# Nanobody mutations at the surface of a PqqD family protein

An aspartate stands out at this site on the target, a PqqD family protein: it carries a negative charge on a helix otherwise rich in methionine, valine and leucine. The binder is a 113-residue nanobody. All structures and outcomes here are computed, with each mutation judged at a modelled interface, and none is measured.

Target sequence: MNYSKEDINKWKATHGDLFEISVEGKSCVLHKPTRQDLSYASVIKDPIKMSEVMLKQLWVAGDEEIKTNDELFMAVVAKMDEVLKVKEAEIKKL

Starting nanobody: QVQLQESGGGLVQPGGSLRLSCAASGTPLNPIRVGWYRQAPGKERELVASISLGIVIKYAESVEGRFTISRDNVKNTLYLQMNSLKPEDTAMYYCRDDYTNSWGQGTQVTVSS

A model of the two together, with the target as the first chain:
Amino acid sequence: MNYSKEDINKWKATHGDLFEISVEGKSCVLHKPTRQDLSYASVIKDPIKMSEVMLKQLWVAGDEEIKTNDELFMAVVAKMDEVLKVKEAEIKKL
Amino acid sequence: QVQLQESGGGLVQPGGSLRLSCAASGTPLNPIRVGWYRQAPGKERELVASISLGIVIKYAESVEGRFTISRDNVKNTLYLQMNSLKPEDTAMYYCRDDYTNSWGQGTQVTVSS
Repeated sequence: MNYSKEDINKWKATHGDLFEISVEGKSCVLHKPTRQDLSYASVIKDPIKMSEVMLKQLWVAGDEEIKTNDELFMAVVAKMDEVLKVKEAEIKKL
Repeated sequence: QVQLQESGGGLVQPGGSLRLSCAASGTPLNPIRVGWYRQAPGKERELVASISLGIVIKYAESVEGRFTISRDNVKNTLYLQMNSLKPEDTAMYYCRDDYTNSWGQGTQVTVSS
């Protein structure tokens, strides 16, 4: 899919950082997980089902075929580590 | 709050194998992102391997092809299978639960002849 600059800017204002993942001419735009997204997905024990739920929770826009085609789904999921990274904090005693 | 305990470290010869375990208690391991880190004396901790969403696996370049991360959700345990061990793998190994920023106590792995 093609995403307009205006739409991307609007979505950034709502969600913060965005990630585009592309596979074989299909693409999607995901946002970073909120605490609610993490809490919702973390109760799911089946890794495939957890991945489906997380993709749905983070979905902003994209080719819906990614959600239904098993090969496209798995390819997109394989790239989600970067979306799920946490920032590292430093601590300093004052 | 999750509590983590590593085990399975020890002294092994170069080329040997070890399997580390990280048992979680209190709450289940967060399924979103968990991993193994290591720290050699005088060095910073470094990522060794991670699992995201239970299925997305990432390795440090220095261990790829030799180490295998896995998890058992029934036992609430994270594993690191270490094969073809080298002296440079000598370090304290820690498991981490990214969601809770929880660390274990560590287990020592020493590779020497």

Residues are numbered sequentially along each chain, without an antibody numbering scheme. Each step mutates the current lead and is compared with it. The first lead is the starting nanobody, which has no reliable placement on the target.

## Step 1: D98→V

D98→V in CDR3 is expected to hurt. It replaces a carboxylate with a branched hydrocarbon, but neither version docks convincingly, so contacts cannot explain the result. The lead keeps D98.

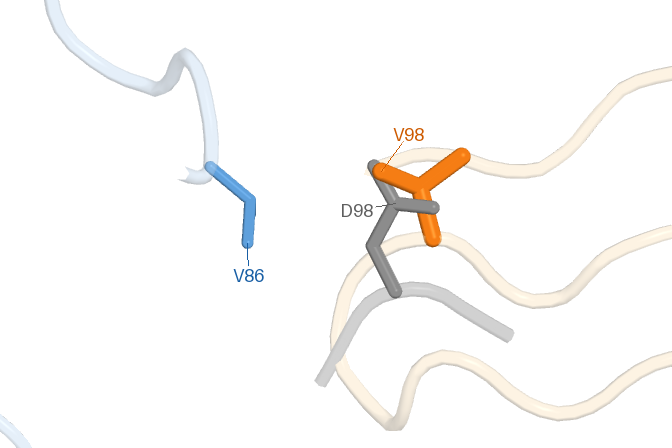
Binder D98→V near target V86, with the old side chain gray, the new one orange and target residues blue. Only one of the repeated predictions is pictured each time, with dashes for its possible hydrogen bonds; the description keeps to bonds found in a majority of the models.

## Step 2: L53→W

The CDR2 mutation L53→W is also expected to hurt. The indole ring may be too bulky, though with both poses uncertain that is only a guess. L53 stays.

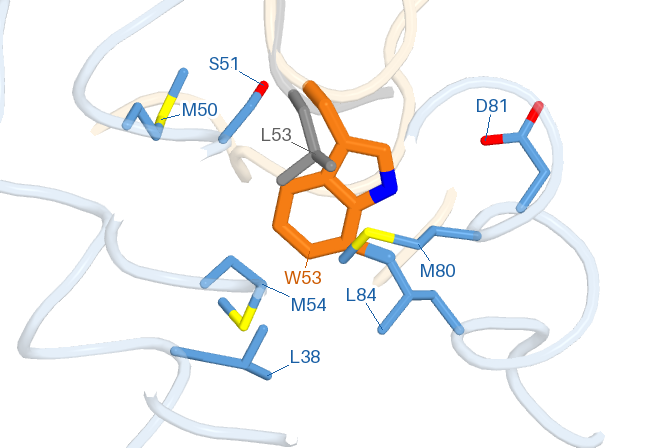
Binder L53→W with target L38, M50, S51, M54, M80, D81 and L84.

## Step 3: S50→G

S50→G, in CDR2, is expected to help and gives a new lead. The nanobody now adopts a credible pose, although G50 itself makes no consistent contact with the target. Any benefit is probably indirect, perhaps from removing a poorly accommodated hydroxyl.

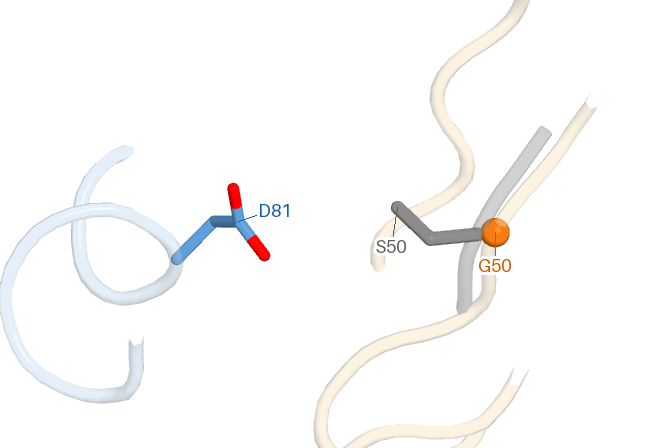
Binder S50→G near target D81.

## Step 4: I55→F, V56→G and Y99→F

Together, I55→F and V56→G in CDR2 and Y99→F in CDR3 are expected to hurt badly. In the lead, I55 rests against target P47, and V56 against target V77 and A78. Binder Y99 lies against target L38 and V86 and hydrogen-bonds to the backbone of L84. The variant enlarges the first side chain, deletes the second and strips the hydroxyl from the third, and it no longer docks reliably. The blame cannot be divided, and all three are dropped.

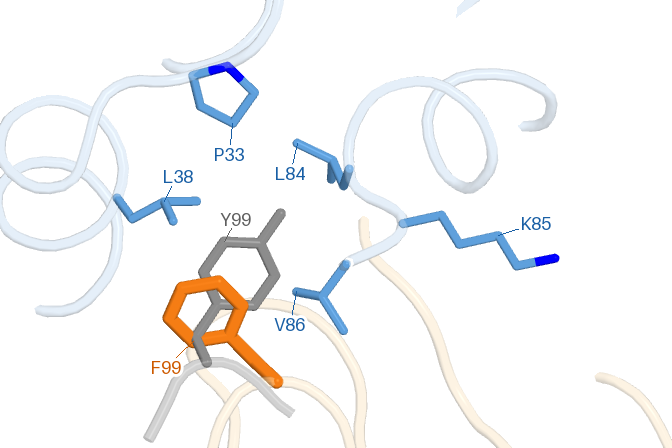
Binder Y99→F with target P33, L38, L84, K85 and V86.

## Step 5: G50→I

Returning to the same CDR2 position, G50→I is expected to help, and it is carried forward. Isoleucine only grazes target D81, where glycine made no lasting contact. Elsewhere, binder N30 gains a hydrogen bond to the target's I44 backbone and binder D98 meets target V86, while binder P31 leaves target M50. Since both glycine and isoleucine improve on serine, small size is unlikely to be the requirement; a nonpolar residue here may help seat the loops.

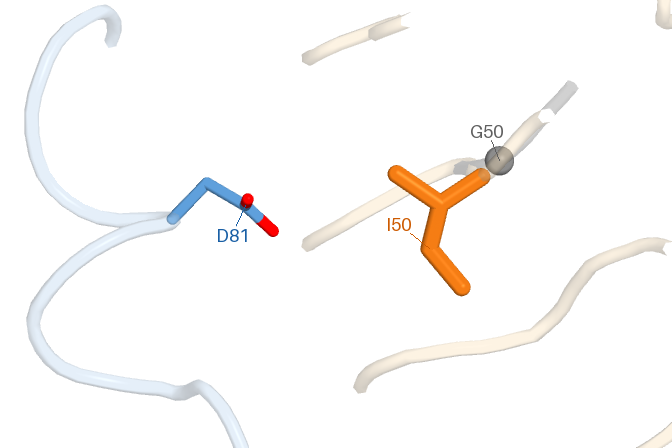
Binder G50→I beside target D81.

## Step 6: R33→K

A large setback is expected from R33→K in CDR1. The arginine forms a salt bridge with target D81 and lies along target L84 and K85, whereas the lysine variant has no dependable pose. Positive charge alone seems insufficient, possibly because lysine lacks arginine's reach and its flat, multiply hydrogen-bonding guanidinium group. R33 is retained.

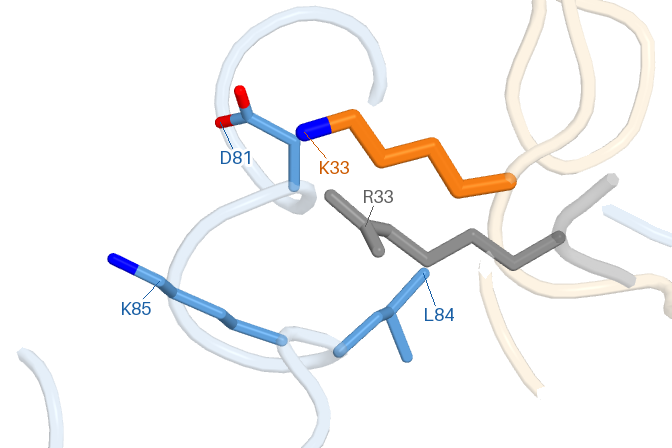
Binder R33→K with target D81, L84 and K85.

## Step 7: R96→Y

R96→Y, at the base of CDR3, is expected to hurt severely. The arginine's salt bridge with target E88 disappears, and tyrosine finds no regular partner. Binder N30 and Y99 lose their hydrogen bonds to the target backbone, and Y99 slips off target V86. Binder P31 gains contact with target S42 and M50, and binder I32 with target A41, but these do not compensate. The charge pair plausibly anchors the wider pose, and R96 stays.

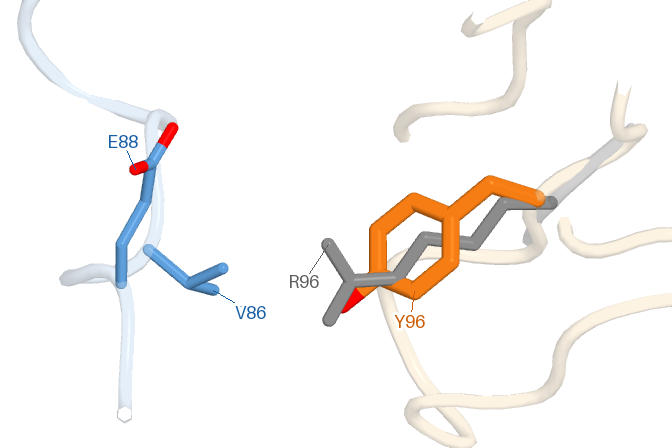
Binder R96→Y near target V86 and E88.

## Step 8: N30→F

In CDR1, N30→F is expected to hurt greatly. The asparagine hydrogen-bonds to the backbone of target I44 and nestles against target I44, K45 and M50. With phenylalanine, whose ring is larger and offers no such bond, the docking becomes uncertain. The mutation is discarded.

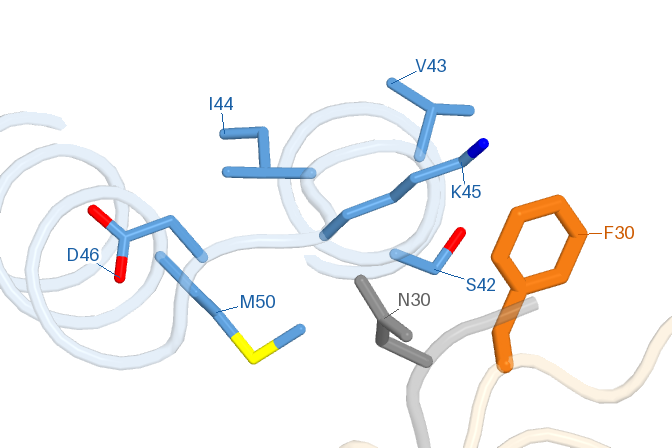
Binder N30→F, overlaid on the earlier design's pose, with target S42, V43, I44, K45, D46 and M50.

## Step 9: N30→G

N30→G is likewise expected to hurt greatly. Glycine cannot crowd the target's I44 loop, yet this variant also lacks a trustworthy pose. Taken together, the two substitutions suggest that the asparagine's amide and close fit matter, beyond simply avoiding bulk. The lead keeps N30.

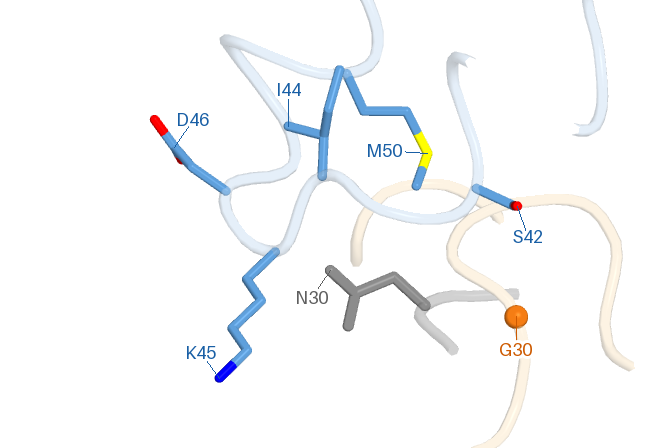
Binder N30→G, overlaid on the earlier design's pose, with target S42, I44, K45, D46 and M50.

## Step 10: L29→Y

The neighbouring CDR1 mutation L29→Y is expected to help. Leucine has no persistent contact, but tyrosine settles against target S42 and V43, and binder I32 picks up target A41. The longer aromatic side chain appears to cover a helical surface that leucine leaves unused. This variant becomes the current lead.

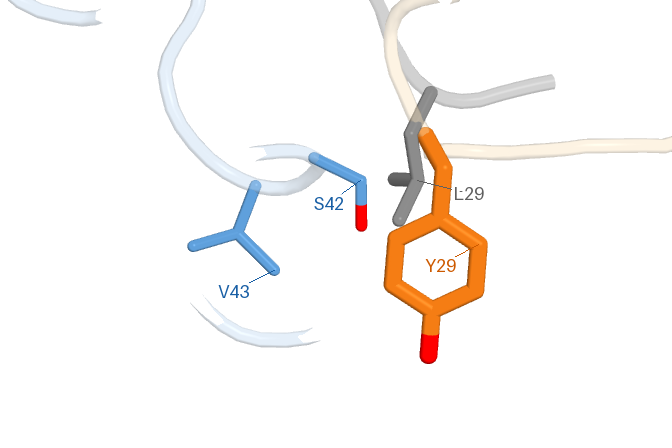
Binder L29→Y with target S42 and V43.

## Step 11: V34→M

V34→M in CDR1 is expected to make little difference. Neither side chain engages the target, and the loss of contact between binder S52 and target D81 carries no evident cost. The lead remains as it is.

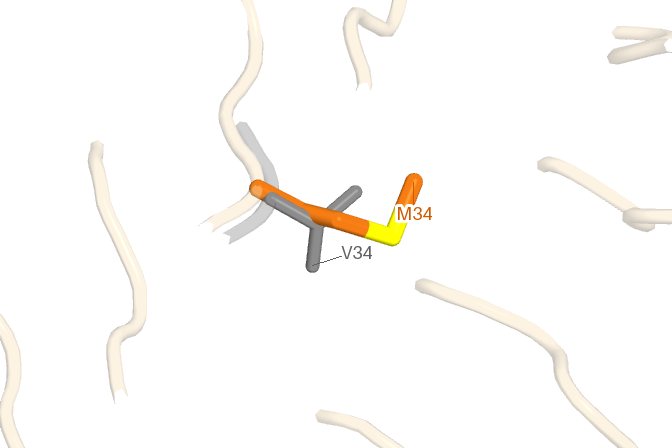
Binder V34→M, with no target residue close enough to be drawn.

## Step 12: P28→T, P31→I and D98→V

Combining P28→T and P31→I in CDR1 with D98→V in CDR3 is expected to help, and all three enter the lead. Binder position 28 still makes no stable contact, position 31 still brushes target M50, and position 98 still sits against target V86. Binder N30 gains packing against target I44, while binder S52 loses its hydrogen bond and contact with target D81, and binder V56 leaves target A78.

Valine is a natural partner for the nonpolar V86, and replacing two prolines may let CDR1 relax, but no mutation can be credited individually. D98→V alone is unfavourable in step 1, so either its effect depends on the background or its companions outweigh it.

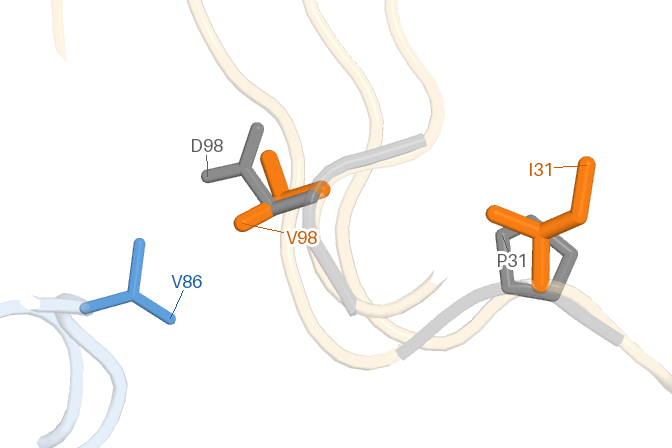
Binder D98→V and P31→I, with target V86.

## Step 13: Y99→S

Y99→S in CDR3 is expected to hurt substantially and is not kept. Tyrosine spans target L38 and V86 while hydrogen-bonding to the target's L84 backbone; with serine, no convincing pose remains. Serine keeps a hydroxyl but probably cannot deliver it as far, and it has no ring to cover the hydrophobic surface.

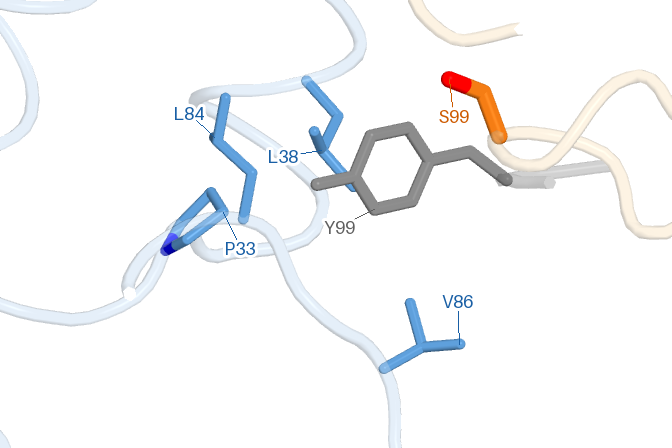
Binder Y99→S, overlaid on the earlier design's pose, with target P33, L38, L84 and V86.

## Step 14: K58→R

The CDR2 mutation K58→R is expected to hurt considerably. Lysine leans against target D81, and arginine keeps that contact while adding a salt bridge. Binder S52 regains its hydrogen bond to D81 and binder V56 its contact with target A78, but a backbone-to-backbone hydrogen bond between binder N30 and target S42 is lost. These changes do not readily explain so large a penalty, though a pull toward D81 might unseat CDR1. K58 stays.

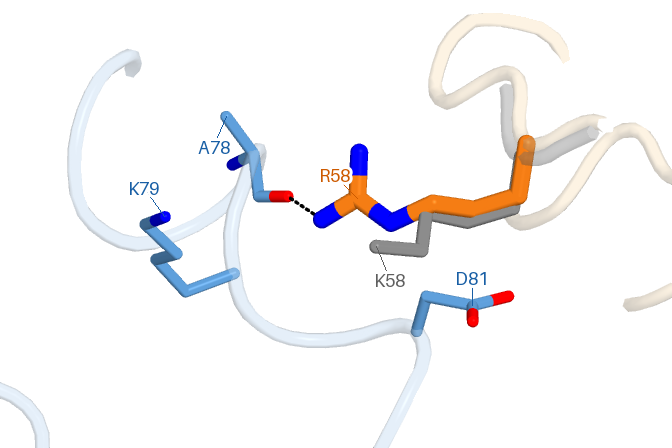
Binder K58→R with target A78, K79 and D81.

## Step 15: R33→F, I55→T and V98→L

R33→F, I55→T and V98→L, one in each CDR, are jointly expected to hurt badly. In the lead, R33 pairs with target D81, I55 skims target P47, I48, S51, M74 and V77, and V98 touches target V86. The variant cannot be placed with confidence. Step 6 makes the loss of arginine a likely contributor, but the more polar threonine and larger leucine are not tested separately. None is adopted.

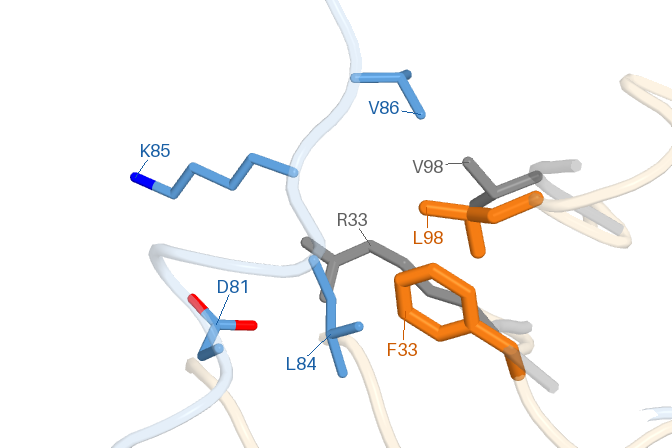
Binder R33→F and V98→L, overlaid on the earlier design's pose, with target D81, L84, K85 and V86.

## Step 16: R33→G

On its own, R33→G is expected to hurt severely and is rejected. It removes both the salt bridge to target D81 and the chain lying along target L84 and K85, leaving no reliable pose. Lysine, phenylalanine and glycine variants all fare poorly, which points to a need for arginine's particular charge and shape.

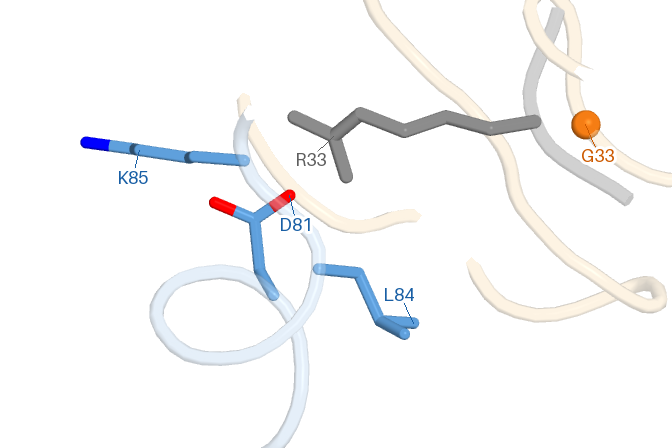
Binder R33→G, overlaid on the earlier design's pose, with target D81, L84 and K85.

## The resulting design

The best design overall is the lead from step 12, carrying P28→T, L29→Y, P31→I, S50→I and D98→V. It is predicted to be far better than the starting nanobody, with moderate confidence in the modelled interface.

Final nanobody: QVQLQESGGGLVQPGGSLRLSCAASGTTYNIIRVGWYRQAPGKERELVAIISLGIVIKYAESVEGRFTISRDNVKNTLYLQMNSLKPEDTAMYYCRDVYTNSWGQGTQVTVSS

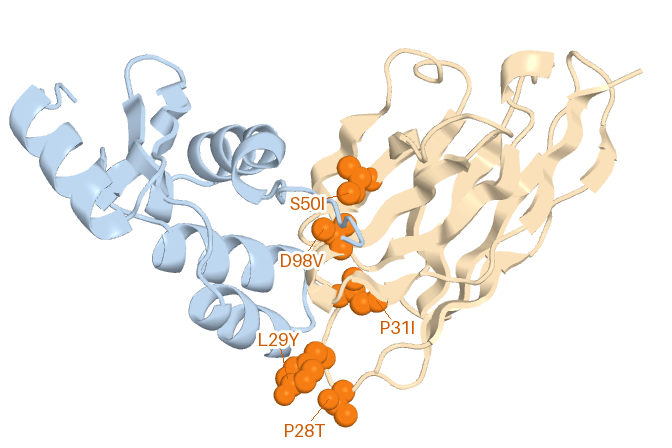
The whole final complex, with the target pale blue, the binder pale orange and side chains that differ from the start as orange spheres.

## What this target wants

The predictions favor arginines at binder positions 33 and 96, paired with target D81 and E88. They also favor hydrogen bonds to the target backbone, from a compact amide at binder position 30 near target S42 and I44, and from a tyrosine at binder position 99 to target L84.

Between these polar anchors, the model places hydrophobic side chains. Binder I32 covers target L38, A41, M50 and M54; binder L53 covers target M50, M54, M80 and L84; binder V56 meets target V77; and binder V98 and Y99 share target V86. An aromatic residue at binder position 29 extends the interface over target S42 and V43, and isoleucine at position 50 seems to help indirectly.

The predictions argue against replacing binder R33, R96 or N30, or shrinking Y99. Even lysine–arginine exchanges are disfavored at binder positions 33 and 58, and an extra salt bridge to target D81 is no guarantee of a better design.